# Nanobody variants against a ChrR-like cupin domain-containing protein

Target, a ChrR-like cupin domain-containing protein: MELNADFNQRAVVHAAQLDWIPSPMPGVERRMLDRVGDEVARATSIVRYAPNSSFSPHVHTGGEEFLVLEGVFQDEQGDFPAGSYIRNPPESKHQPGSELGCTIFVKLWQFDLQDRTHVHIAPYNRSQQNIPERSGVLQTPLFQDDRESVRLERWQPGTIIDYQASGGLELLVLEGQFIEQGETFTQYSWLRLPIGATLSAQAGSTGCYCWVKEGHLRYVDLDQLPGSVPKTRNH

Starting nanobody, numbered sequentially along the chain: QWQLVESGGGLVQAGGSLRLSCTASGFTVSSNNMGWYRQTAGNEREWVAFIQTDGTTLYADSVKGRFTISRDNAKNTVYLQMNSLKPEDTAVYYCAAVGSDGEGASWGQGTPVTVSS

The two are predicted to dock like this:
Amino acid sequence: MELNADFNQRAVVHAAQLDWIPSPMPGVERRMLDRVGDEVARATSIVRYAPNSSFSPHVHTGGEEFLVLEGVFQDEQGDFPAGSYIRNPPESKHQPGSELGCTIFVKLWQFDLQDRTHVHIAPYNRSQQNIPERSGVLQTPLFQDDRESVRLERWQPGTIIDYQASGGLELLVLEGQFIEQGETFTQYSWLRLPIGATLSAQAGSTGCYCWVKEGHLRYVDLDQLPGSVPKTRNH
Amino acid sequence: QWQLVESGGGLVQAGGSLRLSCTASGFTVSSNNMGWYRQTAGNEREWVAFIQTDGTTLYADSVKGRFTISRDNAKNTVYLQMNSLKPEDTAVYYCAAVGSDGEGASWGQGTPVTVSS
């Protein structure tokens, strides 16, 4: 399966307008944003866990990164309420569940396979920071390494954004809205811009709060996916 | 290379019973979430029964009390015991090793089941 699989193109999905699609895992539904692969995939999705879900331990061979959007995600390490940011690197293992149900924004198979760094950033005890030369924007850093940075940004009402991300840029709207290329982005609207693109946007009258990732499109490596099974073999 | 082979499908009268088997090679069933699914012509696959690595079982409402999923780790095999079969249970039945959180599944070839009235 290929969805928004040309990383040299602008891609947009207004995820709140999509139907929920059952995953092969019972009690799990998804709204896909980008995907390359079938059984094993480089994927960006919004995923919903039904209440009283509990799953056996499994290994994240290609790694898993997620932000909890709603409800409470759980594993043996504890409870992760909305706003929690987690990185589970390649070869990591956990036992996921959600007694109350939850919705997460998740990225699979998007790590350096040698990466072993675990990250958990709670939604509390975070400072917002001014960004030099970006008036009207506050940030909350979540993660940074030599390949990518991940942060939350809050744009004040009406703020004009003119930002070049040389390694590509990816945004998910959490609250409020922005307009980009005449298109309105609201809660759970997703935008990916290719390497070399400039984000030209304006925050709406209530501002915009968004998850932002940049730099990572320099490191898209579809050859690291294990051998794929052609879709017609499993028809 | 993971392979799943289903067997035990066939023609059965309504009210009858059938046991499906799914033998795995290249991996161990006890280390994976395993499921049974079914598909009728022109429809999407629907899950039927599921067994997690810790032995927890889940069933679709349409089969609760009639179907039982189990596994035999020594034979590396997952079973679906189907009792009180109905014509609406007619489908191709698939075994799968299933990842959580929208990861893909490894599927078998399927075994057809026909329940006649």
């Amino acid at each position: 399966m290929e969805l928004n699989a040309d990383f040299n193109q602008r891609a947009v999905v207004h995820a709140a307008q999509l139907d929920w699609i059952p995953s092969p895992m019972p009690g799990v539904e998804r709204r896909m944003l980008d995907r390359v692969g079938d059984e094993v995939a480089r994927a960006t999705s919004i995923v919903r866990y039904a209440p009283n879900s509990s799953f056996s331990p499994h290994v994240h061979t290609g790694g898993e990164e997620f932000l909890v959007l709603e409800g409470v995600f759980q594993d043996e390490q504890g409870d992760f309420p909305a706003g929690s940011y987690i990185r589970n690197p390649p070869e990591s293992k956990h036992q996921p569940g959600s007694e109350l149900g939850c919705t997460i924004f998740v990225k699979l198979w998007q790590f350096d396979l040698q990466d072993r760094t675990h990250v958990h950033i709670a939604p509390y005890n975070r400072s917002q920071q001014n960004i030099p030369e970006r008036s009207g924007v506050l940030q909350t850093p979540l993660f940074q390494d030599d390949r990518e940075s991940v942060r939350l940004e809050r744009w004040q009402p009406g703020t004009i954004i003119d930002y070049q991300a040389s390694g590509g840029l990816e945004l998910l709207v959490l609250e409020g809205q922005f307009i980009e290329q005449g298109e309105t982005f609201t809660q759970y609207s997703w935008l990916r811009l290719p390497i070399g693109a400039t984000l030209s946007a304006q925050a709406g009258s209530t501002g915009c709060y968004c998850w932002v990732k940049e730099g990572h499109l320099r490191y898209v490596d579809l050859d690291q996916l294990p051998g794929s099974v052609p879709k017609t073999r499993n028809h | 290379q993971w392979q799943l082979v289903e067997s035990g499908g066939g023609l059965v009268q309504a009210g009858g019973s059938l046991r499906l088997s799914c033998t795995a090679s290249g991996f161990t069933v006890s280390s994976n979430n395993m499921g049974w699914y079914r598909q009728t012509a022109g429809n999407e696959r629907e899950w039927v029964a599921f067994i997690q690595t810790d032995g927890t079982t889940l069933y679709a409402d349409s089969v609760k009390g009639r179907f039982t999923i189990s596994r035999d780790n020594a034979k590396n095999t997952v079973y679906l015991q189907m009792n009180s079969l109905k014509p609406e249970d007619t489908a191709v039945y698939y075994c799968a090793a299933v990842g959580s959180d929208g990861e893909g599944a490894s599927w078998g070839q399927g075994t057809p089941v026909t329940v006649s009235s």

All structures and binding effects described here were computed, not measured.

## CDR2 and the CDR3 loop

Trial 1 made F50W+D101W+G102F, spanning CDR2 and CDR3, in a starting binder with no reliable pose and thus no assignable contacts. Predicted binding worsened. The variant could not be placed reliably either, so contacts offered no explanation.

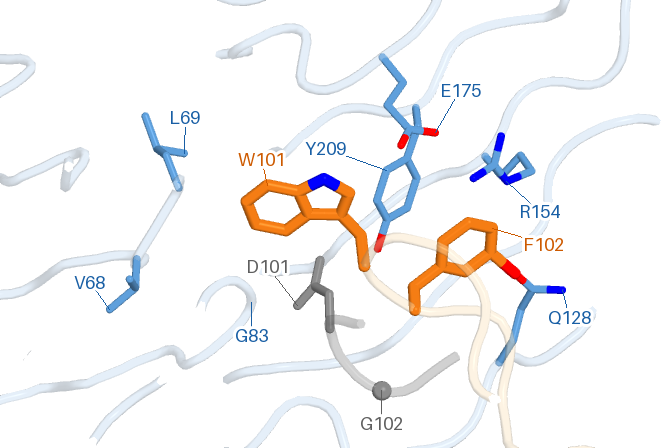
D101W+G102F near target Val68, Arg154 and Tyr209, with old side chains gray, new ones orange and target residues blue. Each close-up shows one of several predicted models, with close polar atoms joined by dashes; the discussion ignores those that don't recur across predictions.

Trial 2 made G102Q alone, at a CDR3 glycine whose contacts were unknown. The predicted outcome for target engagement was a large improvement, and this became the parent sequence. The binder took a defined pose, with Gln102 hydrogen-bonded to target Tyr49. The amide probably supplied an anchor that glycine could not.

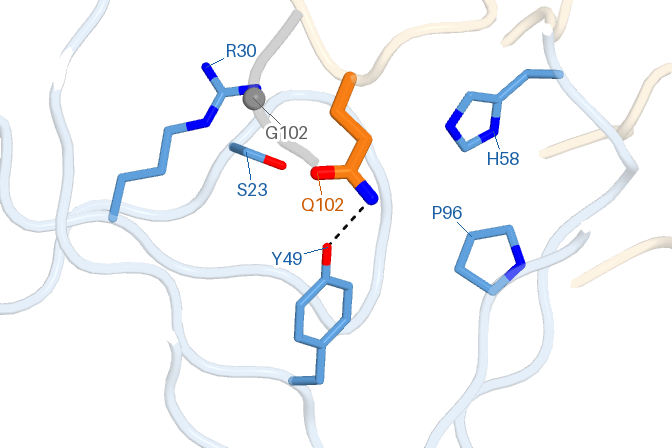
G102Q beside target Arg30, Tyr49 and His58.

Trial 3 made F50L in CDR2, where phenylalanine rested on target Met25 and Pro26. The edit yielded a binder modelled as equivalent to the parent sequence and was not kept. Leucine covered both residues, suggesting that an aromatic ring was unnecessary, although binder Gln52 lost its hydrogen bond to the target Ser54 backbone.

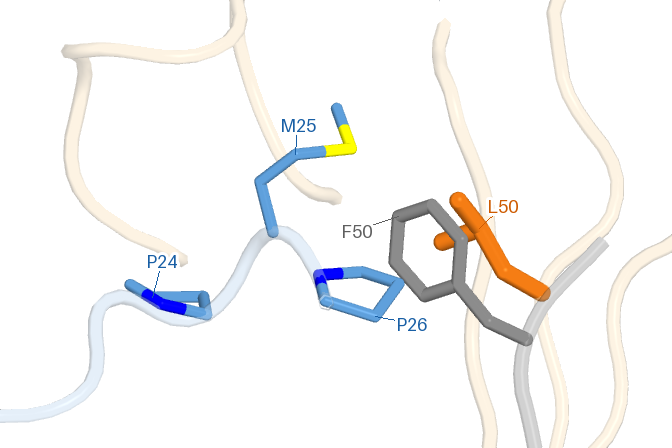
F50L beside target Pro24, Met25 and Pro26.

## The CDRs around target Arg30, Glu39 and Ser56

Trial 4 made N33D+G99H+E103D. In CDR1, Asn33 had grazed target Met25 and Ser56. In CDR3, Gly99 had no steady partner, and Glu103 only brushed target Arg30, Glu39, Val40 and Trp109. The edits were expected to strengthen binding, and all three entered the parent sequence.

In a shifted pose, Asp33 hydrogen-bonded to target Ser56, His99 lay against target Glu39, and Asp103 formed a salt bridge and a backbone hydrogen bond with target Arg30. These gains apparently outweighed the hydrogen bonds lost from binder Gln52 and Gln102 to target Ser56 and Tyr49, respectively, but no single edit could be credited.

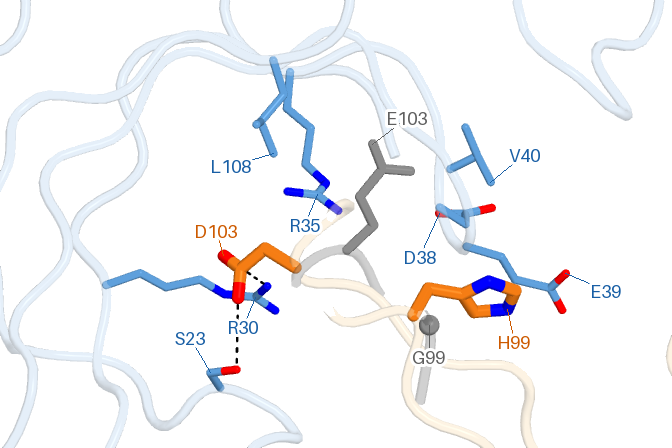
G99H+E103D beside target Arg30, Arg35 and Glu39.

Trial 5 made F50R+G104T+S106L. Binder Phe50 had leaned on target Pro26, Gly104 had skimmed target Pro24 and several charged residues, and Ser106 had hydrogen-bonded to target Glu39. The variant was a far weaker predicted hit than the parent sequence and had no reliable pose. Charge on a nonpolar patch, crowding in CDR3 or the missing hydroxyl could each have contributed.

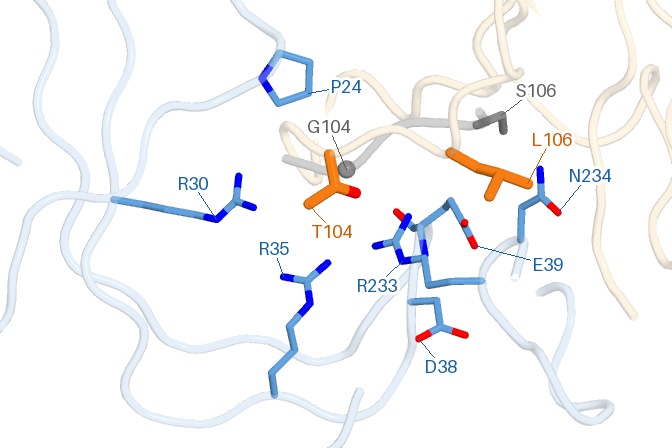
G104T+S106L near target Pro24, Arg30 and Glu39.

Trial 6 made Q102R, where the CDR3 glutamine now touched target Val40. Computed binding worsened. Arginine lay against target Met25 and His58 and hydrogen-bonded to the latter, but its length or positive charge may have suited this region near target Arg30 poorly.

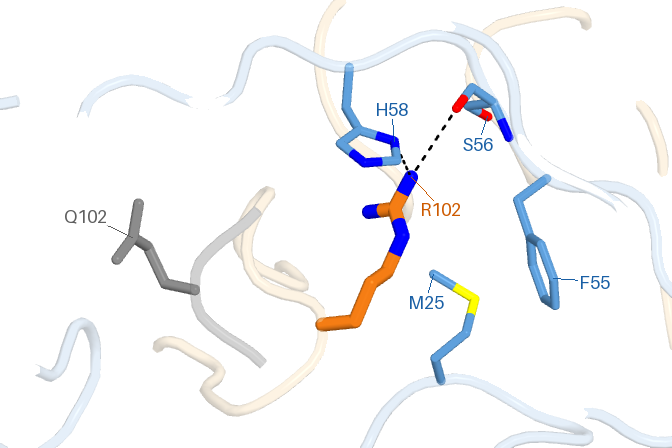
Q102R beside target Met25, Phe55 and His58.

Trial 7 made F50M at the CDR2 contact with target Pro26. The predicted outcome was essentially no change, and the parent sequence stayed. Methionine kept that contact, while binder Gln52 again lost its bond to target Ser54. A flexible hydrophobic chain seemed an adequate substitute for the ring.

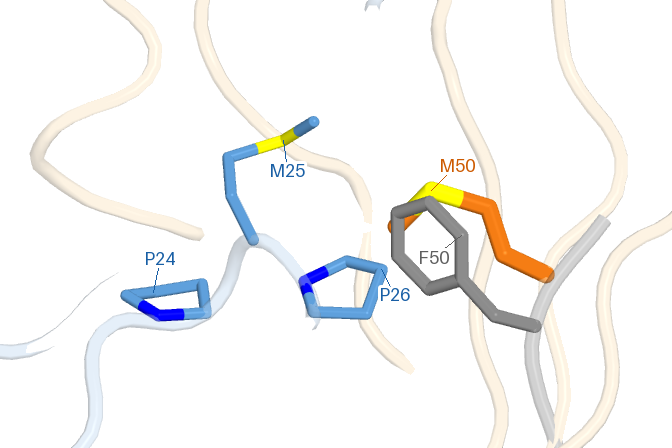
F50M beside target Pro24, Met25 and Pro26.

Trial 8 made D103R, replacing the CDR3 aspartate paired with target Arg30. This yielded a much looser binder in the prediction. Arg103 only grazed target Arg30 and Leu108, and reversing the charge had probably turned attraction into repulsion.

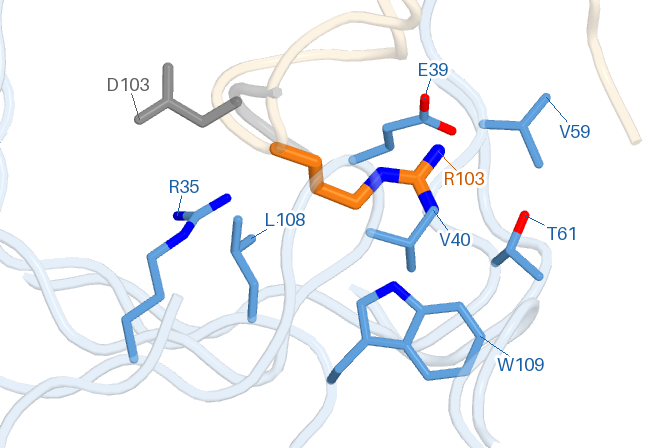
D103R near target Arg35, Glu39 and Leu108.

Trial 9 made H99R in CDR3, where histidine lay against target Glu39. The edit was expected to strengthen binding and joined the parent sequence. Arg99 formed a salt bridge with target Glu39 and also reached the neighbouring Val40. Its length and dependable positive charge likely served better than a mostly neutral histidine.

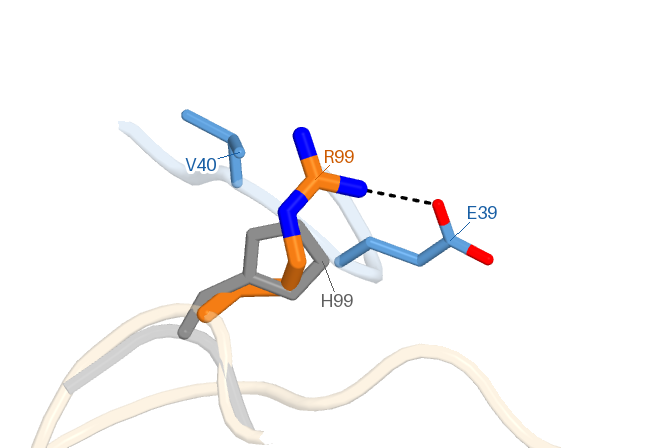
H99R beside target Glu39 and Val40.

Trial 10 made D33F in CDR1, where aspartate hydrogen-bonded to target Ser56. The variant was a weaker computed hit than the parent sequence. Phe33 nestled against target Met25, Phe55 and His58, but its predecessor's hydrogen bond was gone, as was a salt bridge that binder Asp103 had by then formed with target Arg35. The ring may have gained packing at the expense of CDR3's fit.

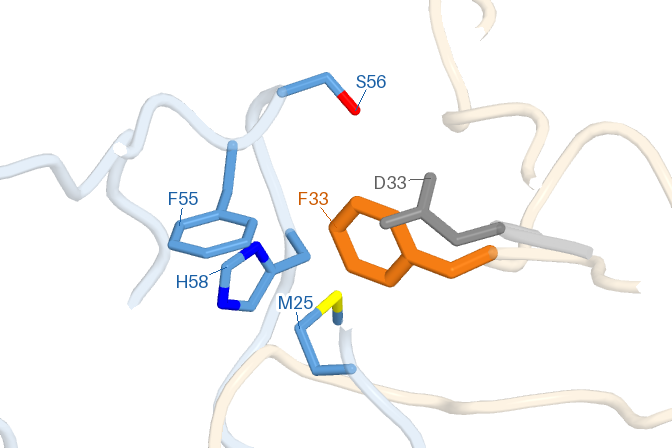
D33F beside target Met25, Phe55, Ser56 and His58.

## CDR3 against the target's strands and nearby loops

Trial 11 made F50W+D101Y+S106R. Binder Phe50 had covered target Met25 and Pro26, and Ser106 had hydrogen-bonded to target Glu39. Binder Asp101 had hydrogen-bonded to target His58 and, through its backbone, to target Ser23. Predicted binding worsened sharply.

Trp50 added target Pro24 to its contacts, Tyr101 reached target Tyr49, Phe55 and Glu64, and Arg106 formed a salt bridge with target Glu39. However, binder Arg99 lost its packing and Asp103 its salt bridge. The larger side chains may have displaced more valuable interactions, though their effects could not be separated.

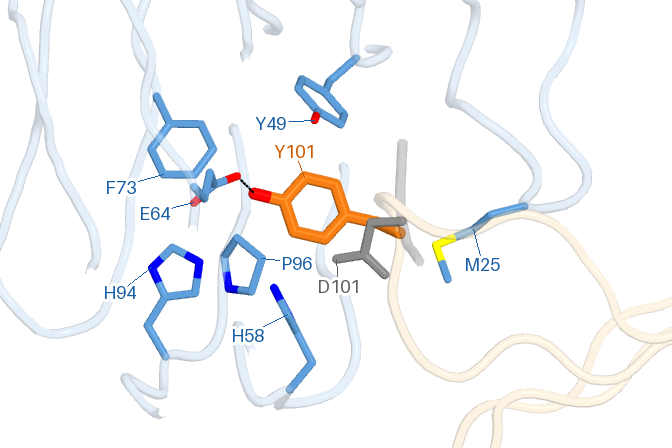
D101Y among target Met25, Tyr49, His58 and Glu64.

Trial 12 made D33N+Q102G+D103E. Binder Asp33 had bonded to target Ser56. In the current parent sequence, Gln102 touched target Val47 and hydrogen-bonded to target Tyr49 and Glu64. Binder Asp103 paired with target Arg35, bonded to the target Ala41 backbone and touched target Leu108. The modelled outcome for engagement was a loss.

Asn33 and Gly102 made only glancing contacts, while Glu103 paired with target Arg30 instead of Arg35. Removing glutamine plausibly contributed, given trial 2, but this trial did not isolate it.

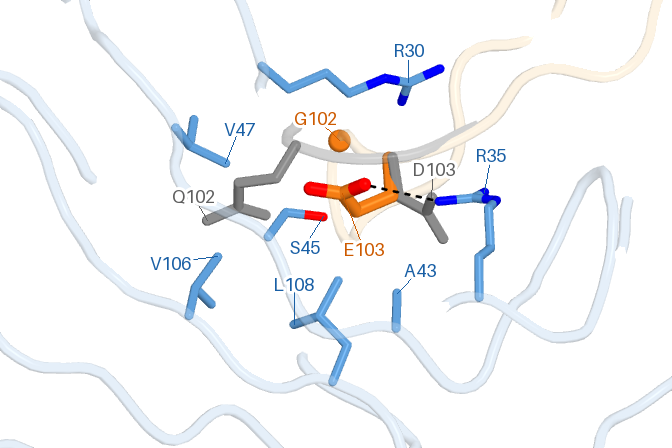
Q102G+D103E beside target Arg30, Arg35, Val47 and Leu108.

Trial 13 made D103V at the CDR3 partner of target Arg35. The edit yielded a far looser predicted binder. Valine sat against target Arg35, Ala41 and Leu108 and still made hydrogen bonds through its backbone, but it could form no salt bridge. Nonpolar packing seemed a poor replacement for charge.

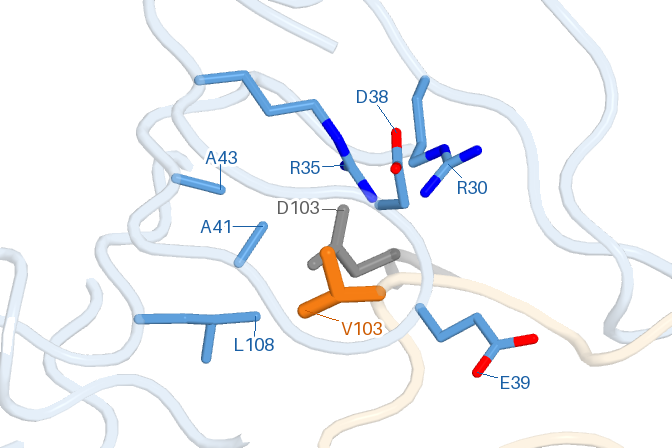
D103V beside target Arg30, Arg35, Ala41 and Leu108.

Trial 14 made R99S+Q102G+D103E in CDR3. Binder Arg99 had engaged target Glu39 and Val40, Gln102 had bonded to target Tyr49 and Glu64, and Asp103 had paired with target Arg35. The combination was expected to weaken binding. The pose shifted, leaving Ser99 bonded to the target Glu39 backbone, Gly102 scarcely in contact and Glu103 paired with target Arg30. The loss of several side-chain anchors together was the likely cause.

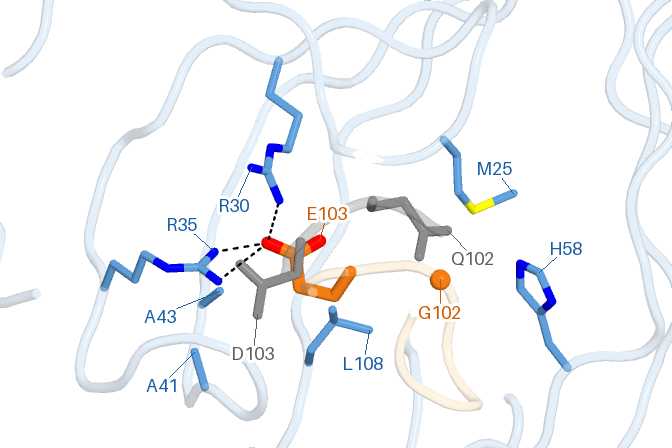
Q102G+D103E near target Met25, Arg30, Arg35 and His58.

Trial 15 made A105N, where the CDR3 alanine rested on target Pro24. The variant was a much weaker predicted hit than the parent sequence. No dependable pose remained, so contacts could not explain the result, although a snug space for a methyl group might exclude a larger, polar amide.

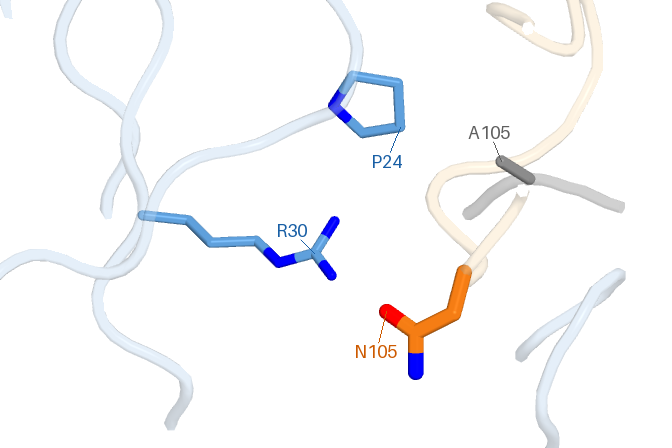
A105N near target Pro24 and Arg30.

Trial 16 made D101W, replacing the CDR3 aspartate bonded to target Ser23 and His58. Computed binding worsened greatly. Tryptophan spread across target Met25, Tyr49, His58, Glu64 and Ile104 but kept neither hydrogen bond, and binder Arg99 and Asp103 each lost some packing. Like tyrosine in trial 11, the ring may have disturbed the rest of the loop.

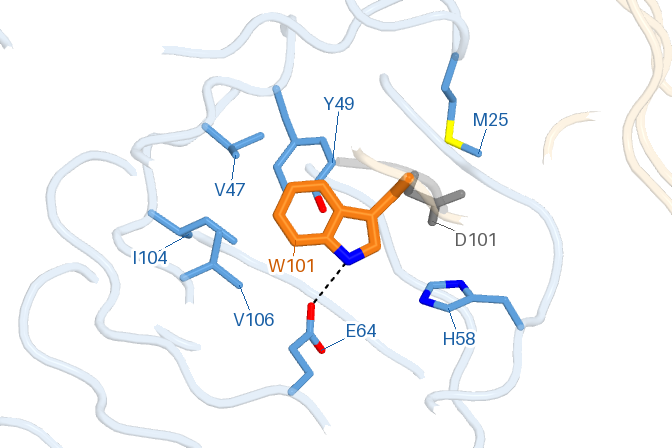
D101W among target Met25, Tyr49, His58, Glu64 and Ile104.

Trial 17 made D103Q at the aspartate salt-bridged to target Arg35. The predicted outcome for engagement was a loss. Glutamine hydrogen-bonded to target Ser45 and still touched target Leu108, but lacked the charge pair. Being polar without a positive charge may explain why it cost less than valine or arginine.

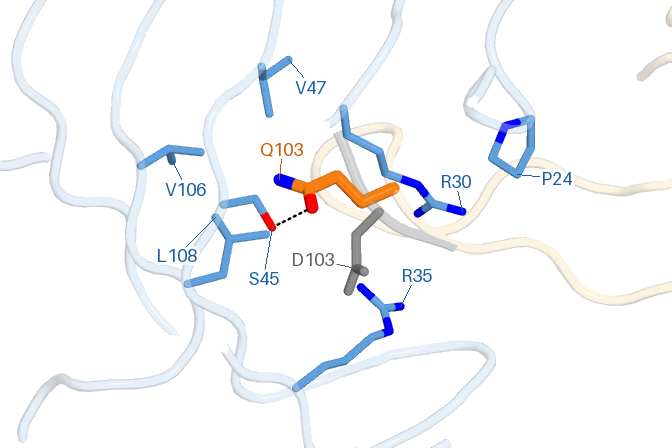
D103Q beside target Arg30, Arg35, Ser45 and Leu108.

## The whole interface

The best design was the parent sequence from trial 9, carrying N33D+G99R+G102Q+E103D relative to the start. It had a confidently modelled interface and was predicted to bind far better than the starting nanobody.

Its sequence: QWQLVESGGGLVQAGGSLRLSCTASGFTVSSNDMGWYRQTAGNEREWVAFIQTDGTTLYADSVKGRFTISRDNAKNTVYLQMNSLKPEDTAVYYCAAVRSDQDGASWGQGTPVTVSS

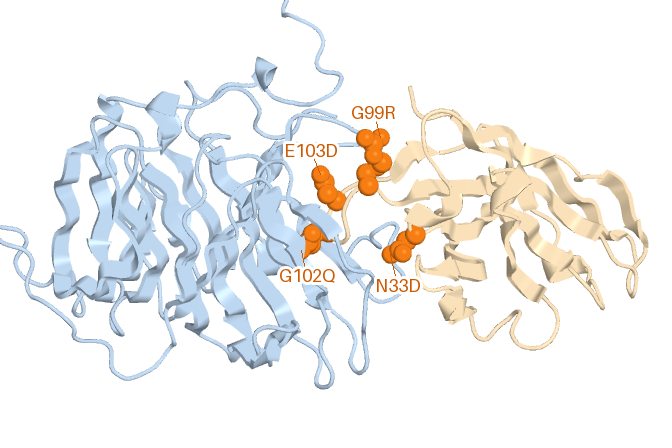
The whole complex, with the target pale blue, the binder pale orange and side chains that differ from the start as orange spheres.

The predictions favored a polar, charge-matched CDR3. Binder position 99 suited a long cation facing target Glu39, position 102 a neutral amide reaching target Tyr49 and Glu64, and position 103 an aspartate beside target Arg30 and Arg35. Small side chains completed the fit: Asp101 at target His58, Ala105 on target Pro24, and CDR1's Asp33 at target Ser56. Binder Ser106 also bonded to target Glu39 but was never varied alone. At binder position 50, phenylalanine, leucine and methionine served about equally against target Pro26.

The predictions disfavored neutral or positive residues at binder position 103, glycine or arginine at 102, asparagine at 105, and bulky aromatics at 33 or 101. Those rings touched more of the target, but preserving the polar network gave better predicted binding.